Tuning a minibinder against a Myxococcaceae ester cyclase

An arginine stands out on one helix of this target, an ester cyclase from Myxococcaceae, its long, charged side chain surrounded by small glycines and an alanine. Nearby runs a loop rich in proline and glycine. The binder facing this site is a helical miniprotein of 67 residues. All structures and outcomes here come from computed models of the complex, and none is measured.

Target sequence: MATDSKAHARRFYAVLEEAIHTGNVALLDDVTRVDVIDHNPDPDMKPGREGIKEAFGGLRAALPDARFVIEDIVAEGDRVACRVTTRATHRGPFMGFAPTGRAISYTVIDILRFSEDGKLIERWGLVDEATLRKQLSARP

Starting binder: DEEEKERELELFLEGIDNFAENKDNLSKRDKKAWYDFFKEAFEILKKYYPDELIKELEKLVEYLFNQ

At the start, the binder's first helix makes salt bridges from Glu14 to target Arg91 and from Glu21 to target Arg60, which also hydrogen-bonds to binder Asn22. From the second helix, Trp34 and Phe37 lie against target Pro93. Each mutant is made from, and compared with, the working design, meaning the best one so far.

The L11G+E14K+R29Y change seems to hurt predicted binding. Binder Leu11 loses target Thr100, Lys14 cannot keep the bridge to Arg91, and Tyr29 gives up the contact Arg29 had with target Pro43. The binder also shifts position. Putting a positive charge opposite an arginine is a plausible cause, though not an isolated one.

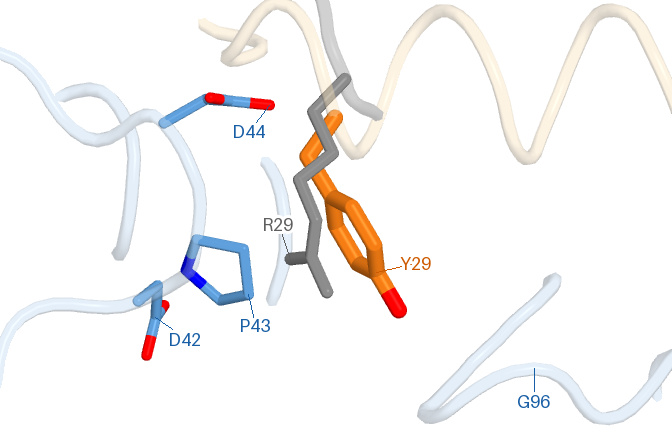
R29Y near target Asp42, Pro43 and Asp44, with the old side chain gray, the new one orange and target residues blue. These views use one predicted model apiece and draw its polar contacts as dashes; the text counts only contacts that most of the models share.

Computed for N22T+L26M+A33R: much weaker binding. Thr22 sits against target Gly57 and Arg60 but lacks the asparagine's hydrogen bond, and in the binder's loop Met26 only grazes Gly57, where leucine rested. Arg33 reaches target Met95 and binder Arg29 gains a salt bridge to Asp42, evidently without making up the difference.

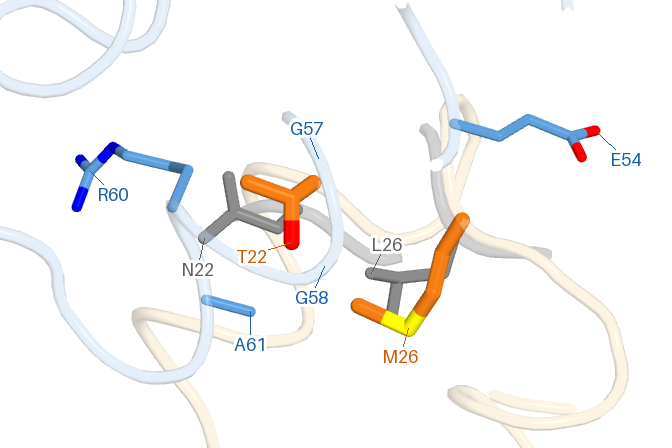
N22T and L26M with target Glu54, Gly57, Arg60 and Ala61.

R29T+A33M seems to help binding in the models. Both positions are on the binder's second helix. Thr29 trades the Pro43 contact for a hydrogen bond to target Asp44. Ala33 hardly reached Pro93, whereas Met33 stretches along target Pro93, Phe94, Met95 and Gly96, a largely nonpolar surface that should suit a flexible, greasy side chain. Either could be responsible, and both enter the working design.

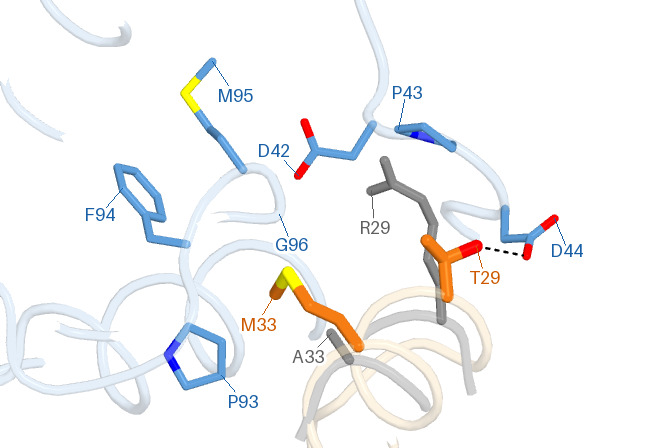
A33M and R29T with target Asp44 and the Pro93 to Gly96 loop.

The E21D+M33L change is predicted to do next to nothing. The shorter Asp21 only brushes target Arg60, and Leu33 skims Pro93 and Gly96, while binder Leu11 picks up Pro99. The contacts alone would suggest a loss, though aspartate does keep the charge and leucine the hydrophobicity. Neither is kept.

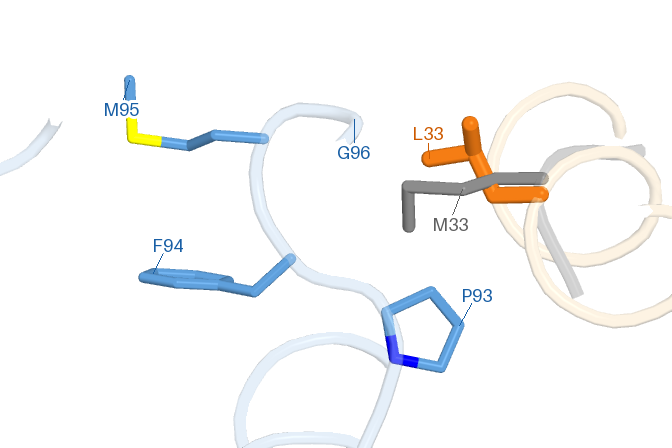
M33L with target Pro93, Phe94, Met95 and Gly96.

For N18K+E21P, the computed binding is far weaker. No reliable placement of the binder emerges, so the new contacts are unknown. The substitutions remove Asn18's hydrogen bond to the backbone of target Ala61 and Glu21's salt bridge, and proline may also distort the first helix.

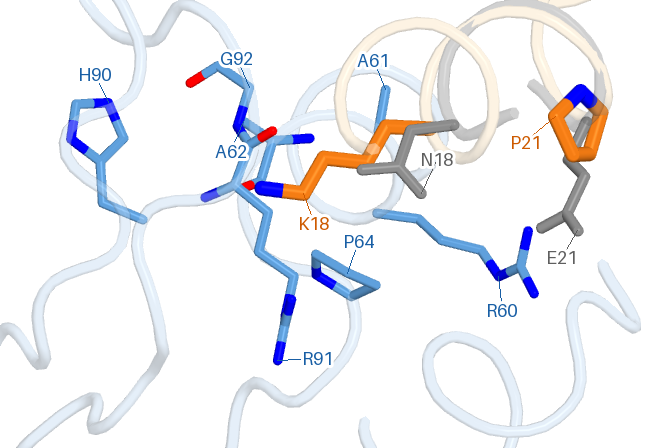
N18K and E21P laid onto the earlier design's pose, near target Arg60, Ala61 and Arg91.

N18M+T29M seems not to matter for modelled binding. Met18 gives up the backbone hydrogen bond but lies against target Ala61 and Pro64, and Met29 exchanges the Asp44 hydrogen bond for contact with Pro43. Nonpolar contact may be compensating for the lost bonds. The working design stays as it is.

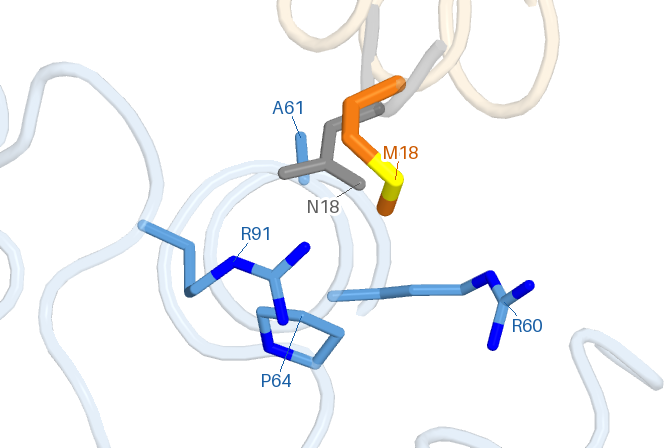
N18M with target Arg60, Ala61, Pro64 and Arg91.

The E8P+L11F+L26D change seems to hurt predicted binding badly. The complex is too uncertain to read. Binder Glu8 had no steady contact and Leu11 only marginal ones, while Leu26 covered target Gly57. A proline in the first helix and an aspartate near target Glu54 are both reasonable suspects.

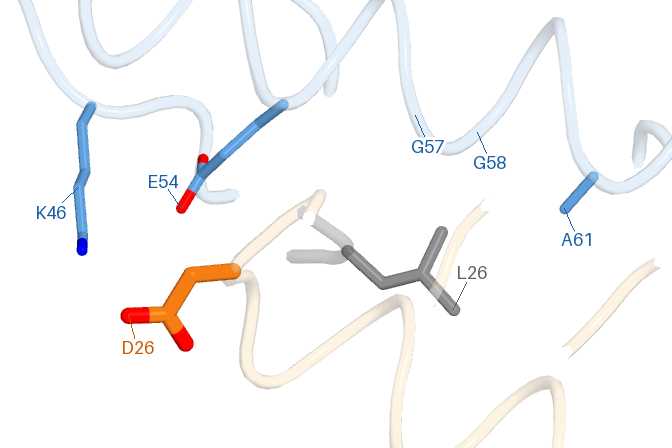
L26D laid onto the earlier design's pose, near target Glu54, Gly57 and Ala61.

Computed for T29I+F37I: much weaker binding, again without a dependable model of the complex. Isoleucine has no hydroxyl to offer target Asp44, and it cannot reproduce the flat ring that Phe37 sets against Pro93 and Pro99. Since Met29 was tolerated in its mutant, I suspect the ring more.

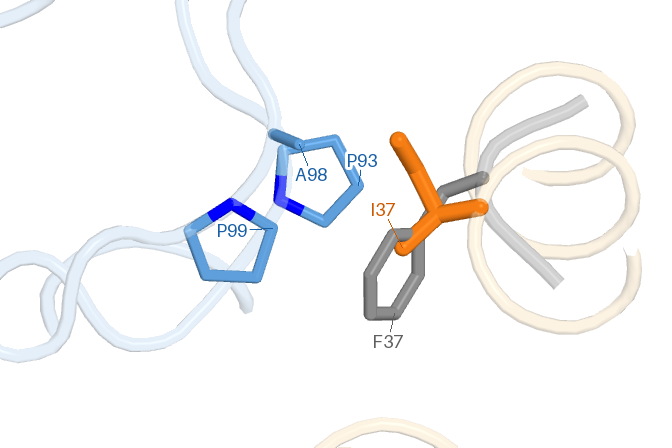
F37I with target Pro93, Ala98 and Pro99.

E21Q alone seems to hurt binding in the models. Glutamine is about the size of glutamate and still hydrogen-bonds to target Arg60, but the salt bridge is gone. That points to the negative charge as the useful feature.

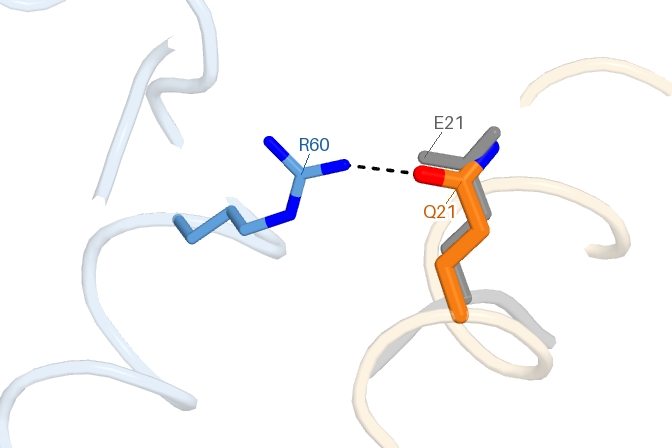
E21Q with target Arg60.

The E21W change is also predicted to hurt. Tryptophan can stack against arginine, but here it makes only glancing contact with Arg60 and brings no charge. Elsewhere, binder Leu11 gains Thr100 and Met33 loses Gly96. Glu21 stays.

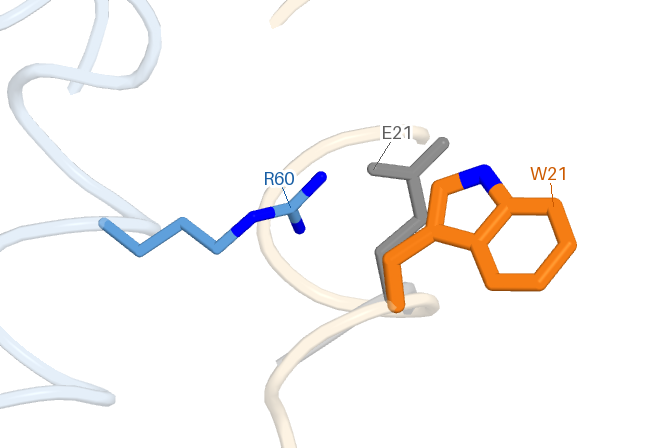
E21W with target Arg60.

For N18L, the computed binding is tighter. Asn18 touched target Ala61 and bonded to its backbone, while Leu18 settles against Pro64 and Arg91. A proline ring and an arginine's carbon stem both offer nonpolar surface, and covering it is apparently worth more than the hydrogen bond. Leu18 joins the working design.

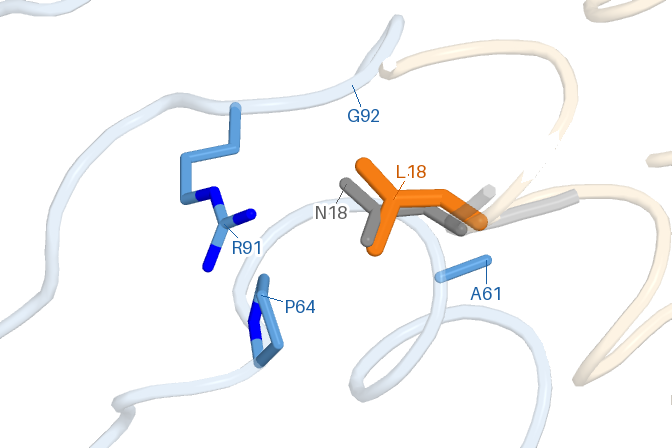
N18L with target Ala61, Pro64, Arg91 and Gly92.

L11I+K28R+A41Q seems to help modelled binding. Arg28 lies against target Asp44, which lysine only grazed, and the charges are complementary, although no salt bridge appears. Ile11 just reaches Pro99, Gln41 has no more lasting contact than alanine did, and binder Ser27 now meets Glu54. Arg28 is the most visible candidate, but the credit cannot be divided. All three are carried forward.

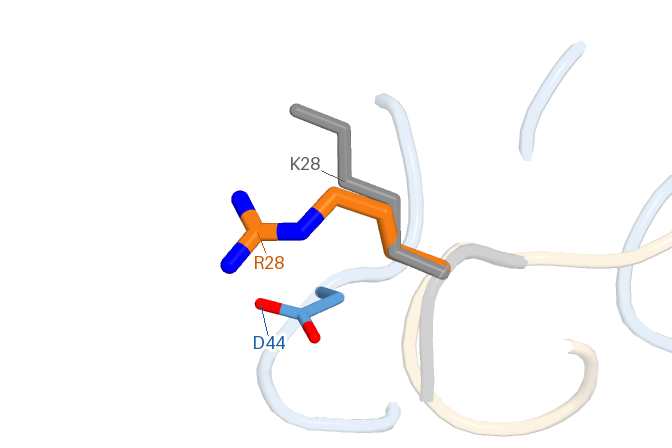
K28R with target Asp44.

The L18Y+E21A+N25S change seems to hurt predicted binding severely. Tyr18 keeps target Pro64 and Arg91 and adds Ala61, but Ala21 loses Arg60 entirely. Ser25, like the loop asparagine it replaces, only skims the target helix, and binder Thr29 sits less snugly against Asp44. The missing charge at 21 probably contributes, as the single substitutions there suggest.

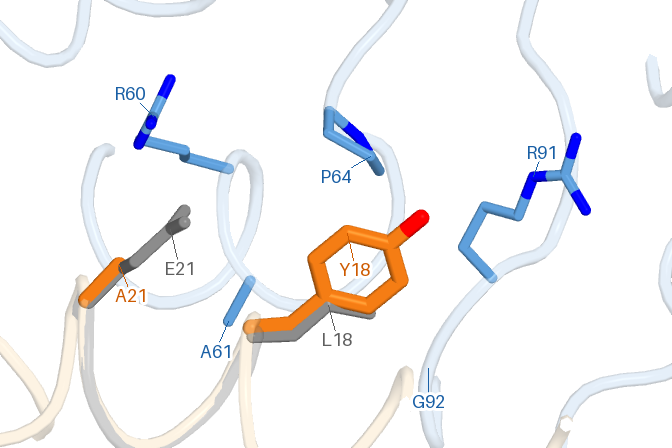
L18Y and E21A with target Arg60, Ala61, Pro64 and Arg91.

Computed for N22R+N25A+S27T: far weaker binding, with no trustworthy placement. Arg22 would put a long, positive side chain where asparagine bonded to target Arg60, so repulsion is plausible. The other substitutions alter the binder's loop, where Asn25 skimmed the target helix and Ser27 met Glu54.

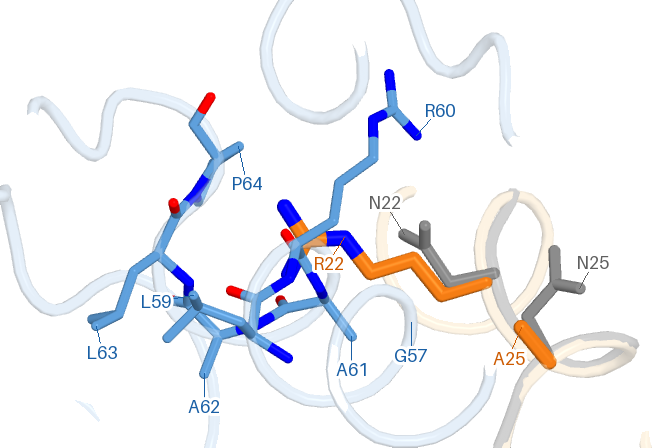
N22R and N25A laid onto the earlier design's pose, near target Gly57, Arg60 and Ala61.

N22I+L26I seems to hurt binding greatly in the models. Ile26 still covers target Gly57, but Ile22 keeps only Ala61 and loses Arg60. Farther along the helix, binder Glu14 loses its bridge to Arg91, and Leu18 leaves Pro64 and Arg91. Thr29 gains a hydrogen bond to the Pro43 backbone and Phe37 reaches Ala98, yet the first helix appears to have lost much of its hold.

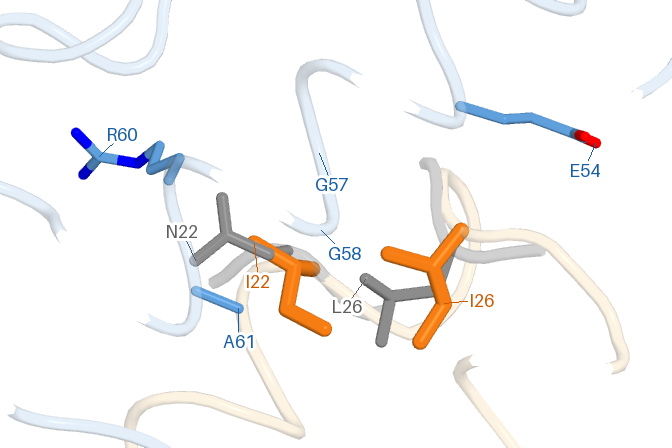
N22I and L26I with target Gly57, Arg60 and Ala61.

The N22Y+M33I change is predicted to hurt badly, and the binder finds no convincing position. Tyrosine may be too bulky for the asparagine's place against target Arg60 and Ala61, and branched isoleucine lacks methionine's reach along the Pro93 loop. Leu33 was tolerated in its mutant, which makes position 22 the likelier problem.

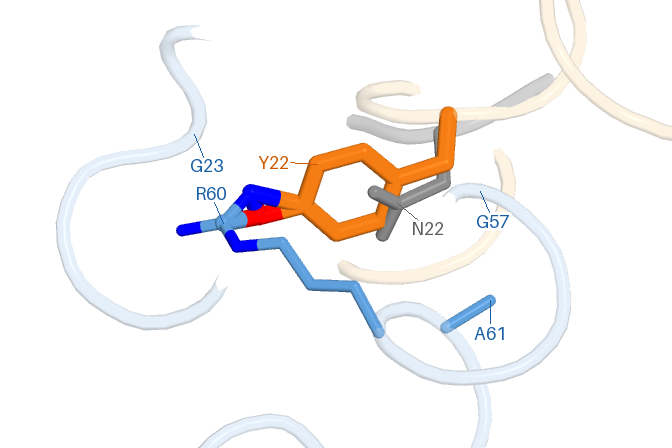
N22Y with target Gly57, Arg60 and Ala61.

The best design overall carries L11I+N18L+K28R+R29T+A33M+A41Q. Its modelled interface is confident, and it is predicted to bind far better than the starting binder.

Final binder: DEEEKERELEIFLEGIDLFAENKDNLSRTDKKMWYDFFKEQFEILKKYYPDELIKELEKLVEYLFNQ

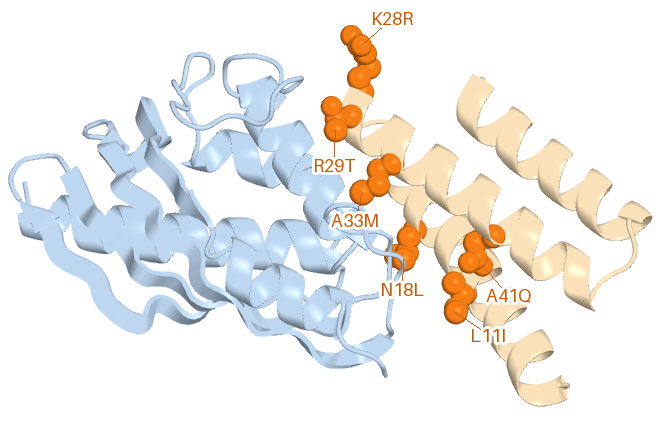
The final complex, with the target pale blue, the binder pale orange and side chains that differ from the start as orange spheres.

So what does this target want? On the binder's first helix, the predictions favor acids facing the target's arginines, with Glu14 at Arg91 and Glu21 at Arg60, and leucine between them at 18 to cover Pro64 and Arg91. They also favor the compact, hydrogen-bonding Asn22. Every mutant replacing it fares far worse, although each carries other substitutions too.

In the loop and second helix, the models favor Leu26 over target Gly57, Ser27 by Glu54, and Arg28 and Thr29 at Asp44. Met33, Trp34 and Phe37 supply nonpolar and aromatic surface for the Pro93 to Pro99 loop, though Trp34 is never varied. The predictions argue most directly against removing the negative charge at 21. On the weaker evidence of combined substitutions, they also discourage positive charges facing the arginines, prolines in the first helix, and giving up the aromatic ring at 37.